# Editing a minibinder against bacterial dihydroorotate dehydrogenase

The target is bacterial dihydroorotate dehydrogenase.

Target sequence: MTEAIVVLCTCPDAASADRLCEALLEARLAACINQLPAVTSVYRWEGKIERASEIQLIIKSTARHQGAITECILAHHPYQVPEILTLPVAGGHAPYLAWLAEETR

Starting binder sequence: SRRKERNMEVFIFYIEKYEAYVAVIFADGKTEIYIWAVEPLSEETRAKLREIGEELTKLILAAR

Co-folded model of the target and the binder:
């Protein structure tokens, strides 16, 4: 188990995704963020199955920043209850993990 | 609800003394304050930053 984490967060459009990415990187809360466009989210809401086209963020950071990442997302995210899920990184390519830790020190 | 977008107005301030961000958000008739920083913040510092956020809220509302 490394100190690295991945935070998953979906955004409704490119503008909100870009604002989140910029804010997280400027605050040095993330080393790298992938934006995966055209994700179809399928979910039950108030008894109805709904579908939405969204952008999936994959935020690479370290565990010490988990709280701050959450606050930053909440400050920029247009949803009342945004998806914010933190996953621990069990391992990885050592030079990449070292770079990630350095960029989020 | 998670999927309902907020009609939100966002004001973000960098507080140099604490090297931290304070966001004041007006959404759906409510005010929210979020605080983040690169370095972990003590509970004492968080409380001070929340007070700053509350004062900023008053100033923003008064300027409208």
């Amino acid at each position: 188990m490394t100190e690295a984490i991945v935070v998953l967060c979906t955004c409704p459009d490119a503008a909100s995704a870009d604002r989140l990415c910029e804010a997280l990187l400027e605050a040095r809360l993330a080393a790298c963020i992938n934006q995966l466009p055209a994700v179809t989210s399928v979910y039950r809401w108030e008894g109805k199955i709904e579908r939405a086209s969204e952008i999936q963020l994959i935020i690479k950071s370290t565990a010490r920043h988990q709280g701050a990442i959450t606050e930053c997302i909440l400050a920029h995210h247009p949803y009342q209850v945004p998806e914010i899920l933190t996953l621990p990184v069990a391992g990885g390519h050592a030079p990449y993990l070292a770079w990630l830790a350095e960029e989020t020190r | 609800s998670r999927r309902k977008e907020r009609n939100m107005e966002v004001f973000i301030f960098y507080i140099e003394k604490y090297e931290a961000y304070v966001a004041v958000i007006f959404a759906d008739g409510k005010t929210e304050i979020y605080i983040w920083a690169v370095e972990p913040l003590s509970e004492e510092t968080r409380a001070k930053l929340r007070e700053i956020g509350e004062e900023l809220t008053k100033l923003i509302l008064a300027a409208r």

All structures and binding effects described here are computed predictions; none are measured.

## Step 1: R2->P

What consequence does the binder edit R2->P have for binding to the target?

Predicted binding becomes stronger. In the binder's N-terminal loop, R2 hydrogen-bonds to target T10, lies against V81 and forms a salt bridge with E83. Proline trades these for contact with the target's aromatic Y43 and W45. Nearby, binder S1 gains a hydrogen bond to target Y43, while binder R3 and E5 settle against target E54 and P78, respectively. Proline's rigid ring may suit the aromatic surface and steady the loop. This variant becomes the baseline, the design on which further edits are made.

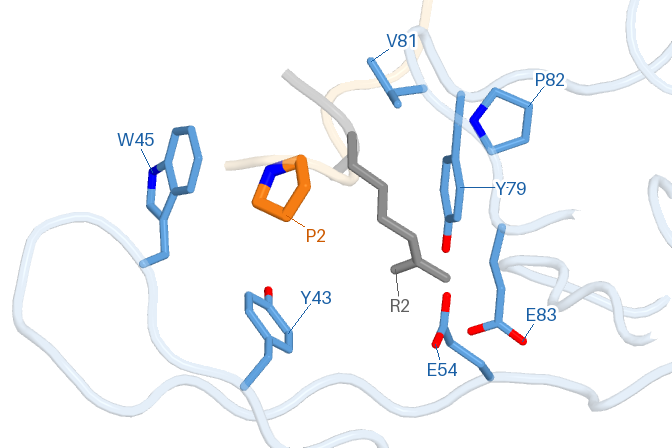
R2->P near target Y43, W45, V81 and E83, with the old side chain in gray, the new one in orange and target residues in blue. Throughout, dashed lines are the polar contacts of just the one model drawn; the discussion ignores those that don't recur across predictions.

## Step 2: M8->F/R46->K

Is the M8->F/R46->K variant a weaker or stronger partner for the target?

Much weaker, the prediction suggests. On the binder's first strand, M8 grazes target A75, H77 and P78, whereas phenylalanine rests against P78. In the binder's helix, lysine loses the faint contact that R46 has with target E71. Binder R6 also loses its hydrogen bond to the backbone of target Y79, so the new ring may disturb the neighbouring loop, although the two edits cannot be separated. Neither is kept.

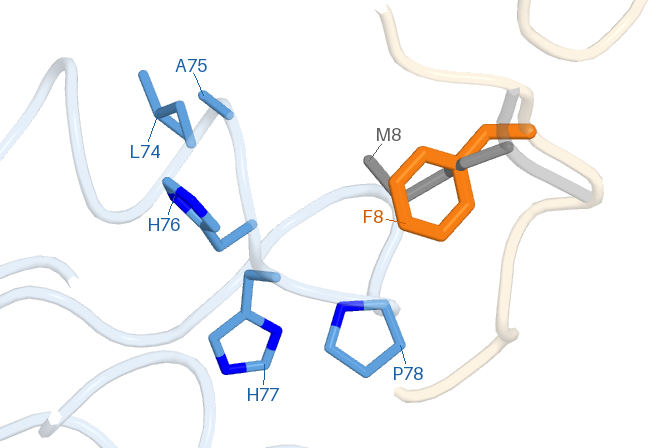
M8->F beside target residues L74 to P78.

## Step 3: A37->F

In which direction does binding move with A37->F?

Sharply downward, as computed. Binder A37, in the loop after the third strand, lightly touches target L29 and A68. With phenylalanine, the binder can no longer be placed reliably on the target. A plausible reading is that a space suited to a methyl group cannot hold an aromatic ring. The baseline keeps alanine.

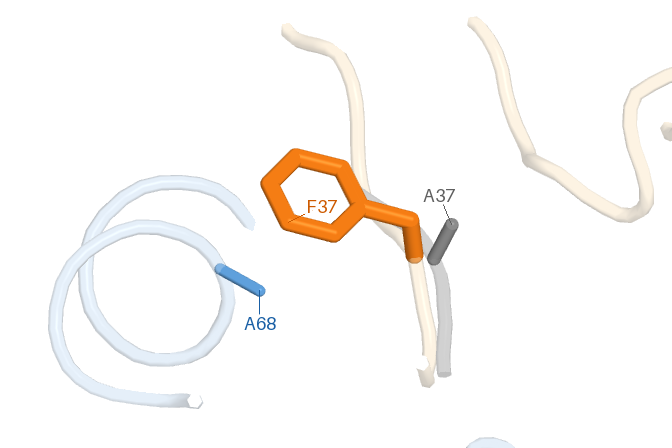
A37->F near target A68, with the variant laid onto the baseline's pose.

## Step 4: R3->K/M8->F

What does R3->K/M8->F do to the strength of the complex?

It is predicted to weaken it greatly. Binder R3 lies against target Y43, E54 and Y79 and forms a salt bridge with E54, while binder M8 only skims the target around P78. The variant's position is too uncertain to assign new contacts. Lysine keeps the charge but lacks arginine's flat guanidinium group, which may matter beside aromatic rings. However, M8->F also appears in step 2, and either edit could be responsible. Both are dropped.

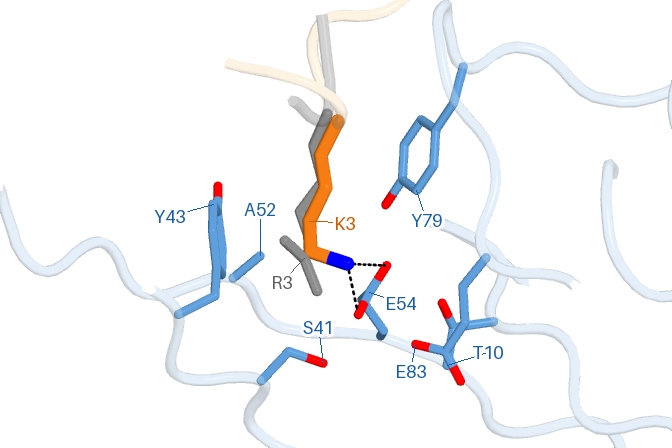
R3->K among target Y43, E54 and Y79.

## Step 5: M8->L

Is complex formation favoured or disfavoured by M8->L?

Disfavoured, according to the prediction. Like methionine, leucine makes only glancing contact, now with target H76, H77 and P78, and binder E5 stops resting on target P78. The branched leucine may fit this edge less easily than a slender, flexible methionine, an idea also consistent with both phenylalanine variants. M8 stays.

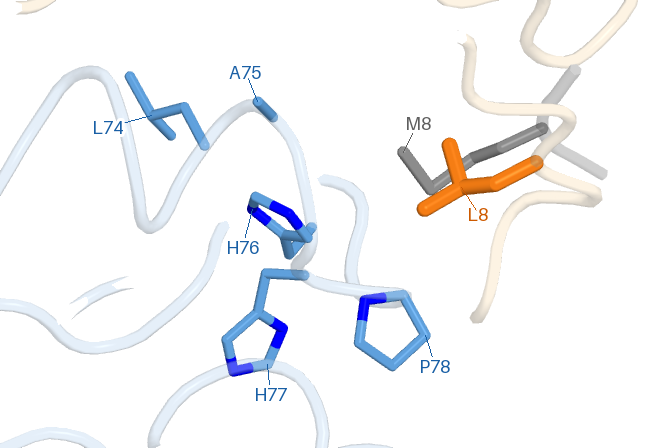
M8->L alongside target A75, H76, H77 and P78.

## Step 6: R3->F

Does R3->F affect how the binder binds the target?

It seems to: modelled binding weakens severely. Phenylalanine could in principle lie against target Y43 and Y79, as arginine does, but it cannot form the salt bridge with target E54, and no dependable arrangement of the complex emerges. This single edit suggests that a flat side chain is not enough here without charge or hydrogen bonding. R3 remains in the baseline.

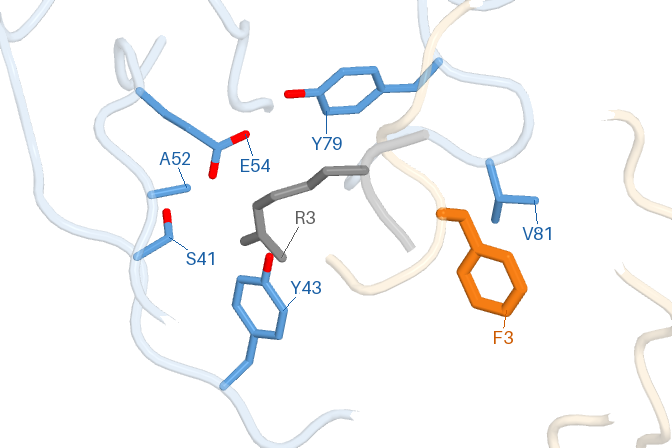
R3->F with target Y43, E54, Y79 and V81.

## Step 7: P40->D

What consequence does P40->D have for binding?

Binding is expected to become much weaker. P40, in the loop leading to the binder's helix, sits against target R64. Aspartate might seem a natural partner for that arginine, but the variant has no trustworthy placement in which to see such a pair. Proline's restraint on the backbone may be worth more than an added charge, and the baseline retains it.

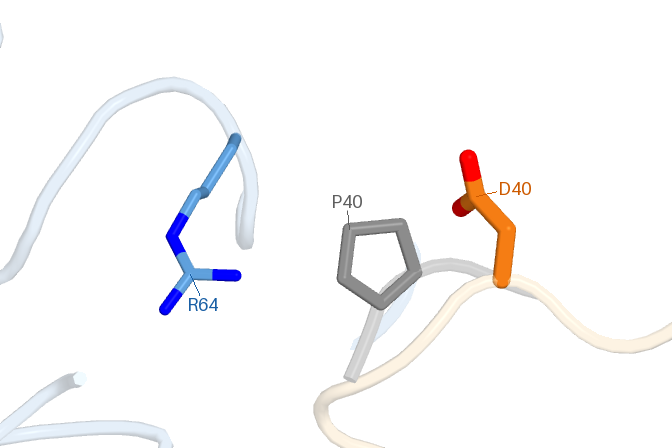
P40->D next to target R64.

## Step 8: D28->T/Y34->F

Does D28->T/Y34->F make the binder a weaker or stronger partner?

Far weaker, it appears from the computation. Binder D28, in a loop, hydrogen-bonds to target Q80, and binder Y34, on the third strand, covers target E71, L74 and A75. The edits remove a carboxylate and the ring's hydroxyl group, leaving the binding geometry unresolved. Either polar group could matter, and neither edit is tested alone. The baseline is unchanged.

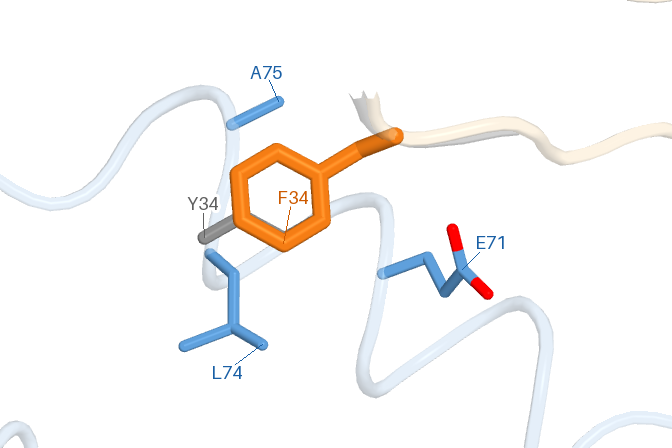
Y34->F by target E71, L74 and A75.

## Step 9: V10->M

Which way does binding move with V10->M?

Hardly anywhere; predicted binding stays about flat. V10, on the binder's first strand, just reaches target A75. The longer methionine lies against target H76, and binder E5 picks up contact with target P12. These added contacts bring no evident benefit, so touching more of the target need not improve a design. Valine is retained.

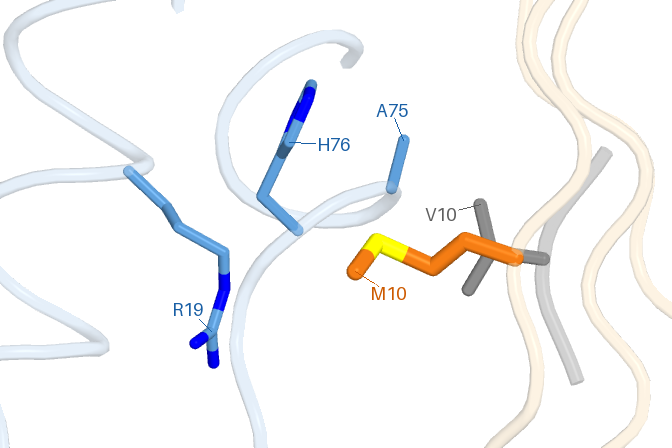
V10->M near target R19, A75 and H76.

## Step 10: E39->Y

What does E39->Y do to the strength of the complex?

It weakens the modelled complex. The binder's loop residue E39 forms a salt bridge with target R64, while the uncharged tyrosine finds no lasting contact with the target. Losing the charge pair with nothing in return is the likely cause. Glutamate stays.

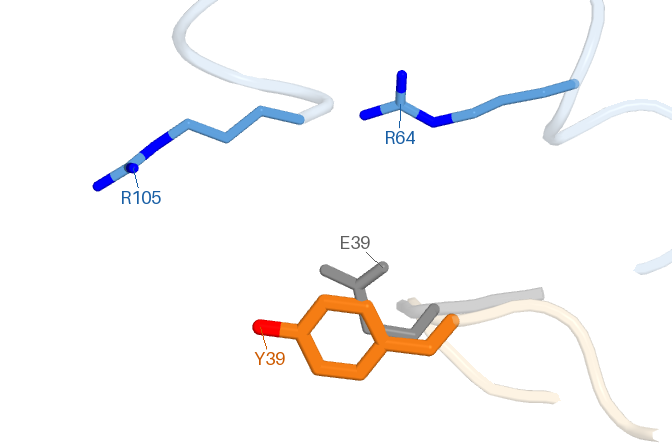
E39->Y with target R64 and R105.

## Step 11: Y21->R

Is complex formation favoured or disfavoured by Y21->R?

It is predicted to be disfavoured. Y21, on the binder's second strand, leans on target A27, whereas arginine only brushes target E26 and A27 and forms no salt bridge with the glutamate. A ring probably covers the small, nonpolar alanine better than a flexible, charged chain can. The edit is set aside.

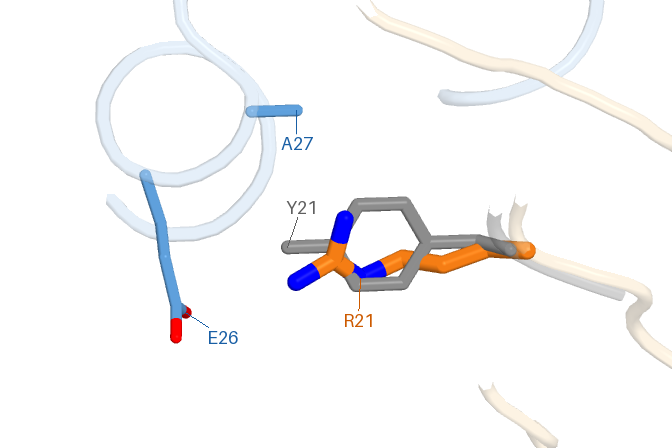
Y21->R beside target E26 and A27.

## Step 12: A23->I

Does A23->I have any effect on binding?

Apparently so: computed binding falls steeply. A23, on the binder's second strand, makes slight contact with target A75. With isoleucine, it is unclear where the binder sits. The branched side chain may crowd the target helix or the binder's own neighbouring residues; a light contact does not necessarily mean spare room. Alanine is kept.

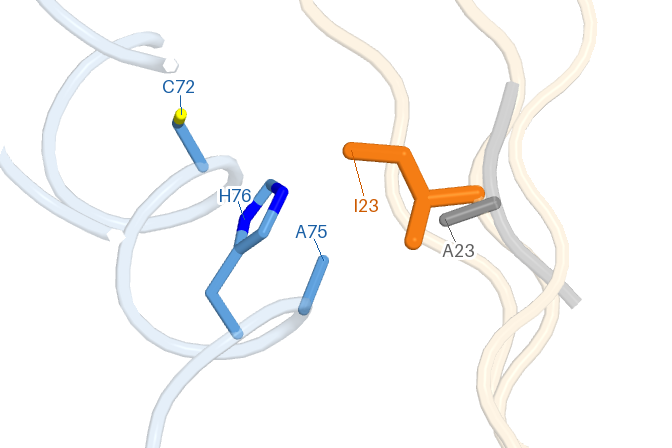
A23->I near target C72, A75 and H76, with the variant superimposed on the baseline's pose.

## Step 13: I35->K

What follows for binding from I35->K?

Predicted binding becomes far weaker. I35, on the binder's third strand, hydrogen-bonds to target E71 through its backbone, and the lysine variant yields no reliable complex. Lysine has the same backbone groups, so that contact does not explain the result. Isoleucine's preference for strands may help hold this segment in shape. The baseline keeps I35.

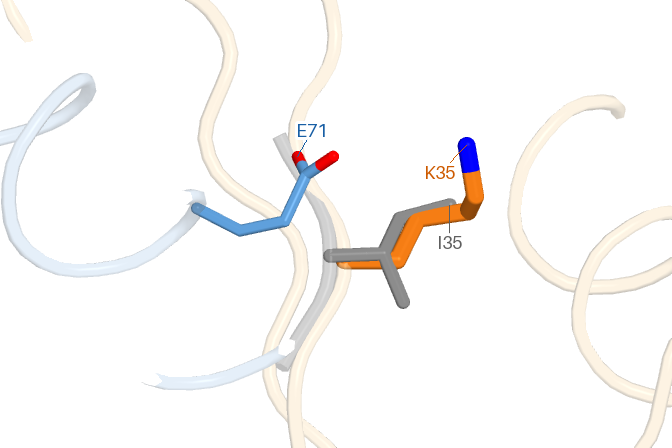
I35->K by target E71, with the variant overlaid on the baseline's pose.

## Step 14: V38->A

Is the V38->A variant a weaker or stronger partner for the target?

Stronger, as modelled. The binder's loop residue V38 presses against target A27 and R28, while alanine lightly meets target A27, L29, R64 and H65. Lighter contacts do not by themselves explain a gain, but the smaller side chain may let the loop settle more comfortably. The variant, carrying R2->P/V38->A, becomes the baseline.

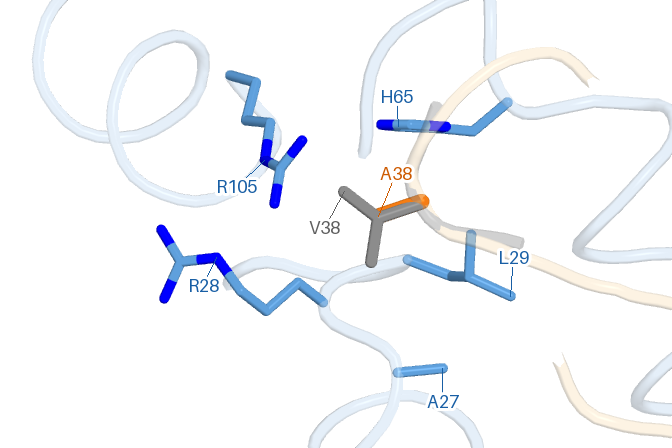
V38->A among target A27, R28, L29 and H65.

## Step 15: E5->K/I25->V

In which direction does binding move with E5->K/I25->V?

Upward, by prediction. In the binder's N-terminal loop, E5 rests on target P78 and Y79; lysine lies along target P12 and Y79 and adds a salt bridge with D13. On the binder's second strand, valine preserves isoleucine's contact with target A75. Binder P2 no longer sits against target Y43. The new charge pair is an attractive explanation, but neither edit is isolated, so neither can take the credit. Both enter the baseline.

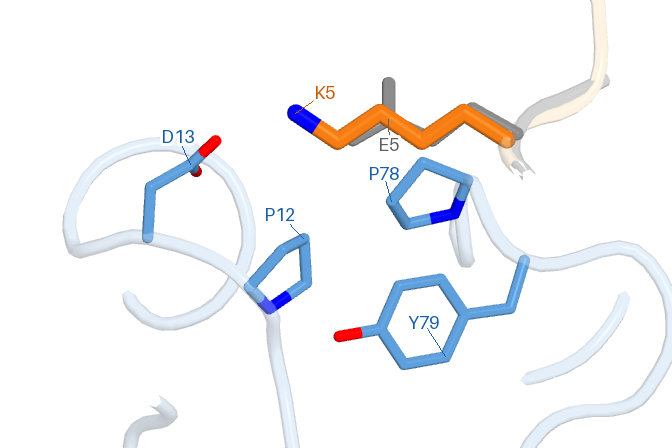
E5->K with target P12, D13, P78 and Y79.

## Step 16: V25->L/W36->V

What does V25->L/W36->V do to the strength of the complex?

It is expected to weaken it drastically. W36, on the binder's third strand, spreads across target L29, A68, E71, C72, A75 and H76, and binder V25 also meets target A75. The variant cannot be positioned with confidence. Valine is probably too small to replace the broad indole ring, though leucine at position 25 may contribute to the loss. Neither edit is carried forward.

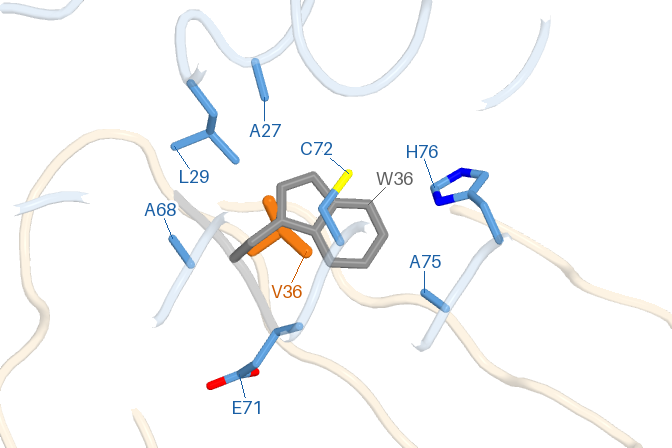
W36->V facing target L29, A68, E71, C72, A75 and H76.

## What does this target want from a binder?

The best design of the series comes from step 15. It carries R2->P/E5->K/I25->V/V38->A and is predicted to bind far better than the starting design.

Final binder sequence: SPRKKRNMEVFIFYIEKYEAYVAVVFADGKTEIYIWAAEPLSEETRAKLREIGEELTKLILAAR

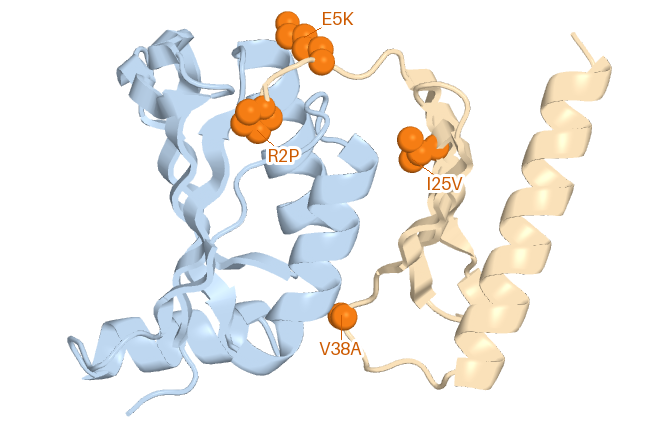
The whole final complex, with the target in pale blue, the binder in pale orange and side chains that differ from the start as orange spheres.

In the binder's N-terminal loop, the predictions favour proline at position 2 against target W45 and arginine at 3 paired with target E54. Lysine at 5, favoured together with valine at 25, reaches target D13. Binder K4 and R6, never edited, hydrogen-bond to the target backbone between L74 and Q80.

Against the target helix spanning A68 to H76, the favoured designs keep binder aromatics Y34 and W36, although both are edited only in pairs. Around them, the predictions favour binder Y21 on target A27, an acidic binder E39 opposite target R64, and retention of the binder's M8, I35 and P40.

The predictions also favour small side chains, with alanine at binder positions 23, 37 and 38. They argue against adding bulk there, giving up the salt bridges at binder positions 3 and 39, or introducing a charge merely because an opposite one lies nearby.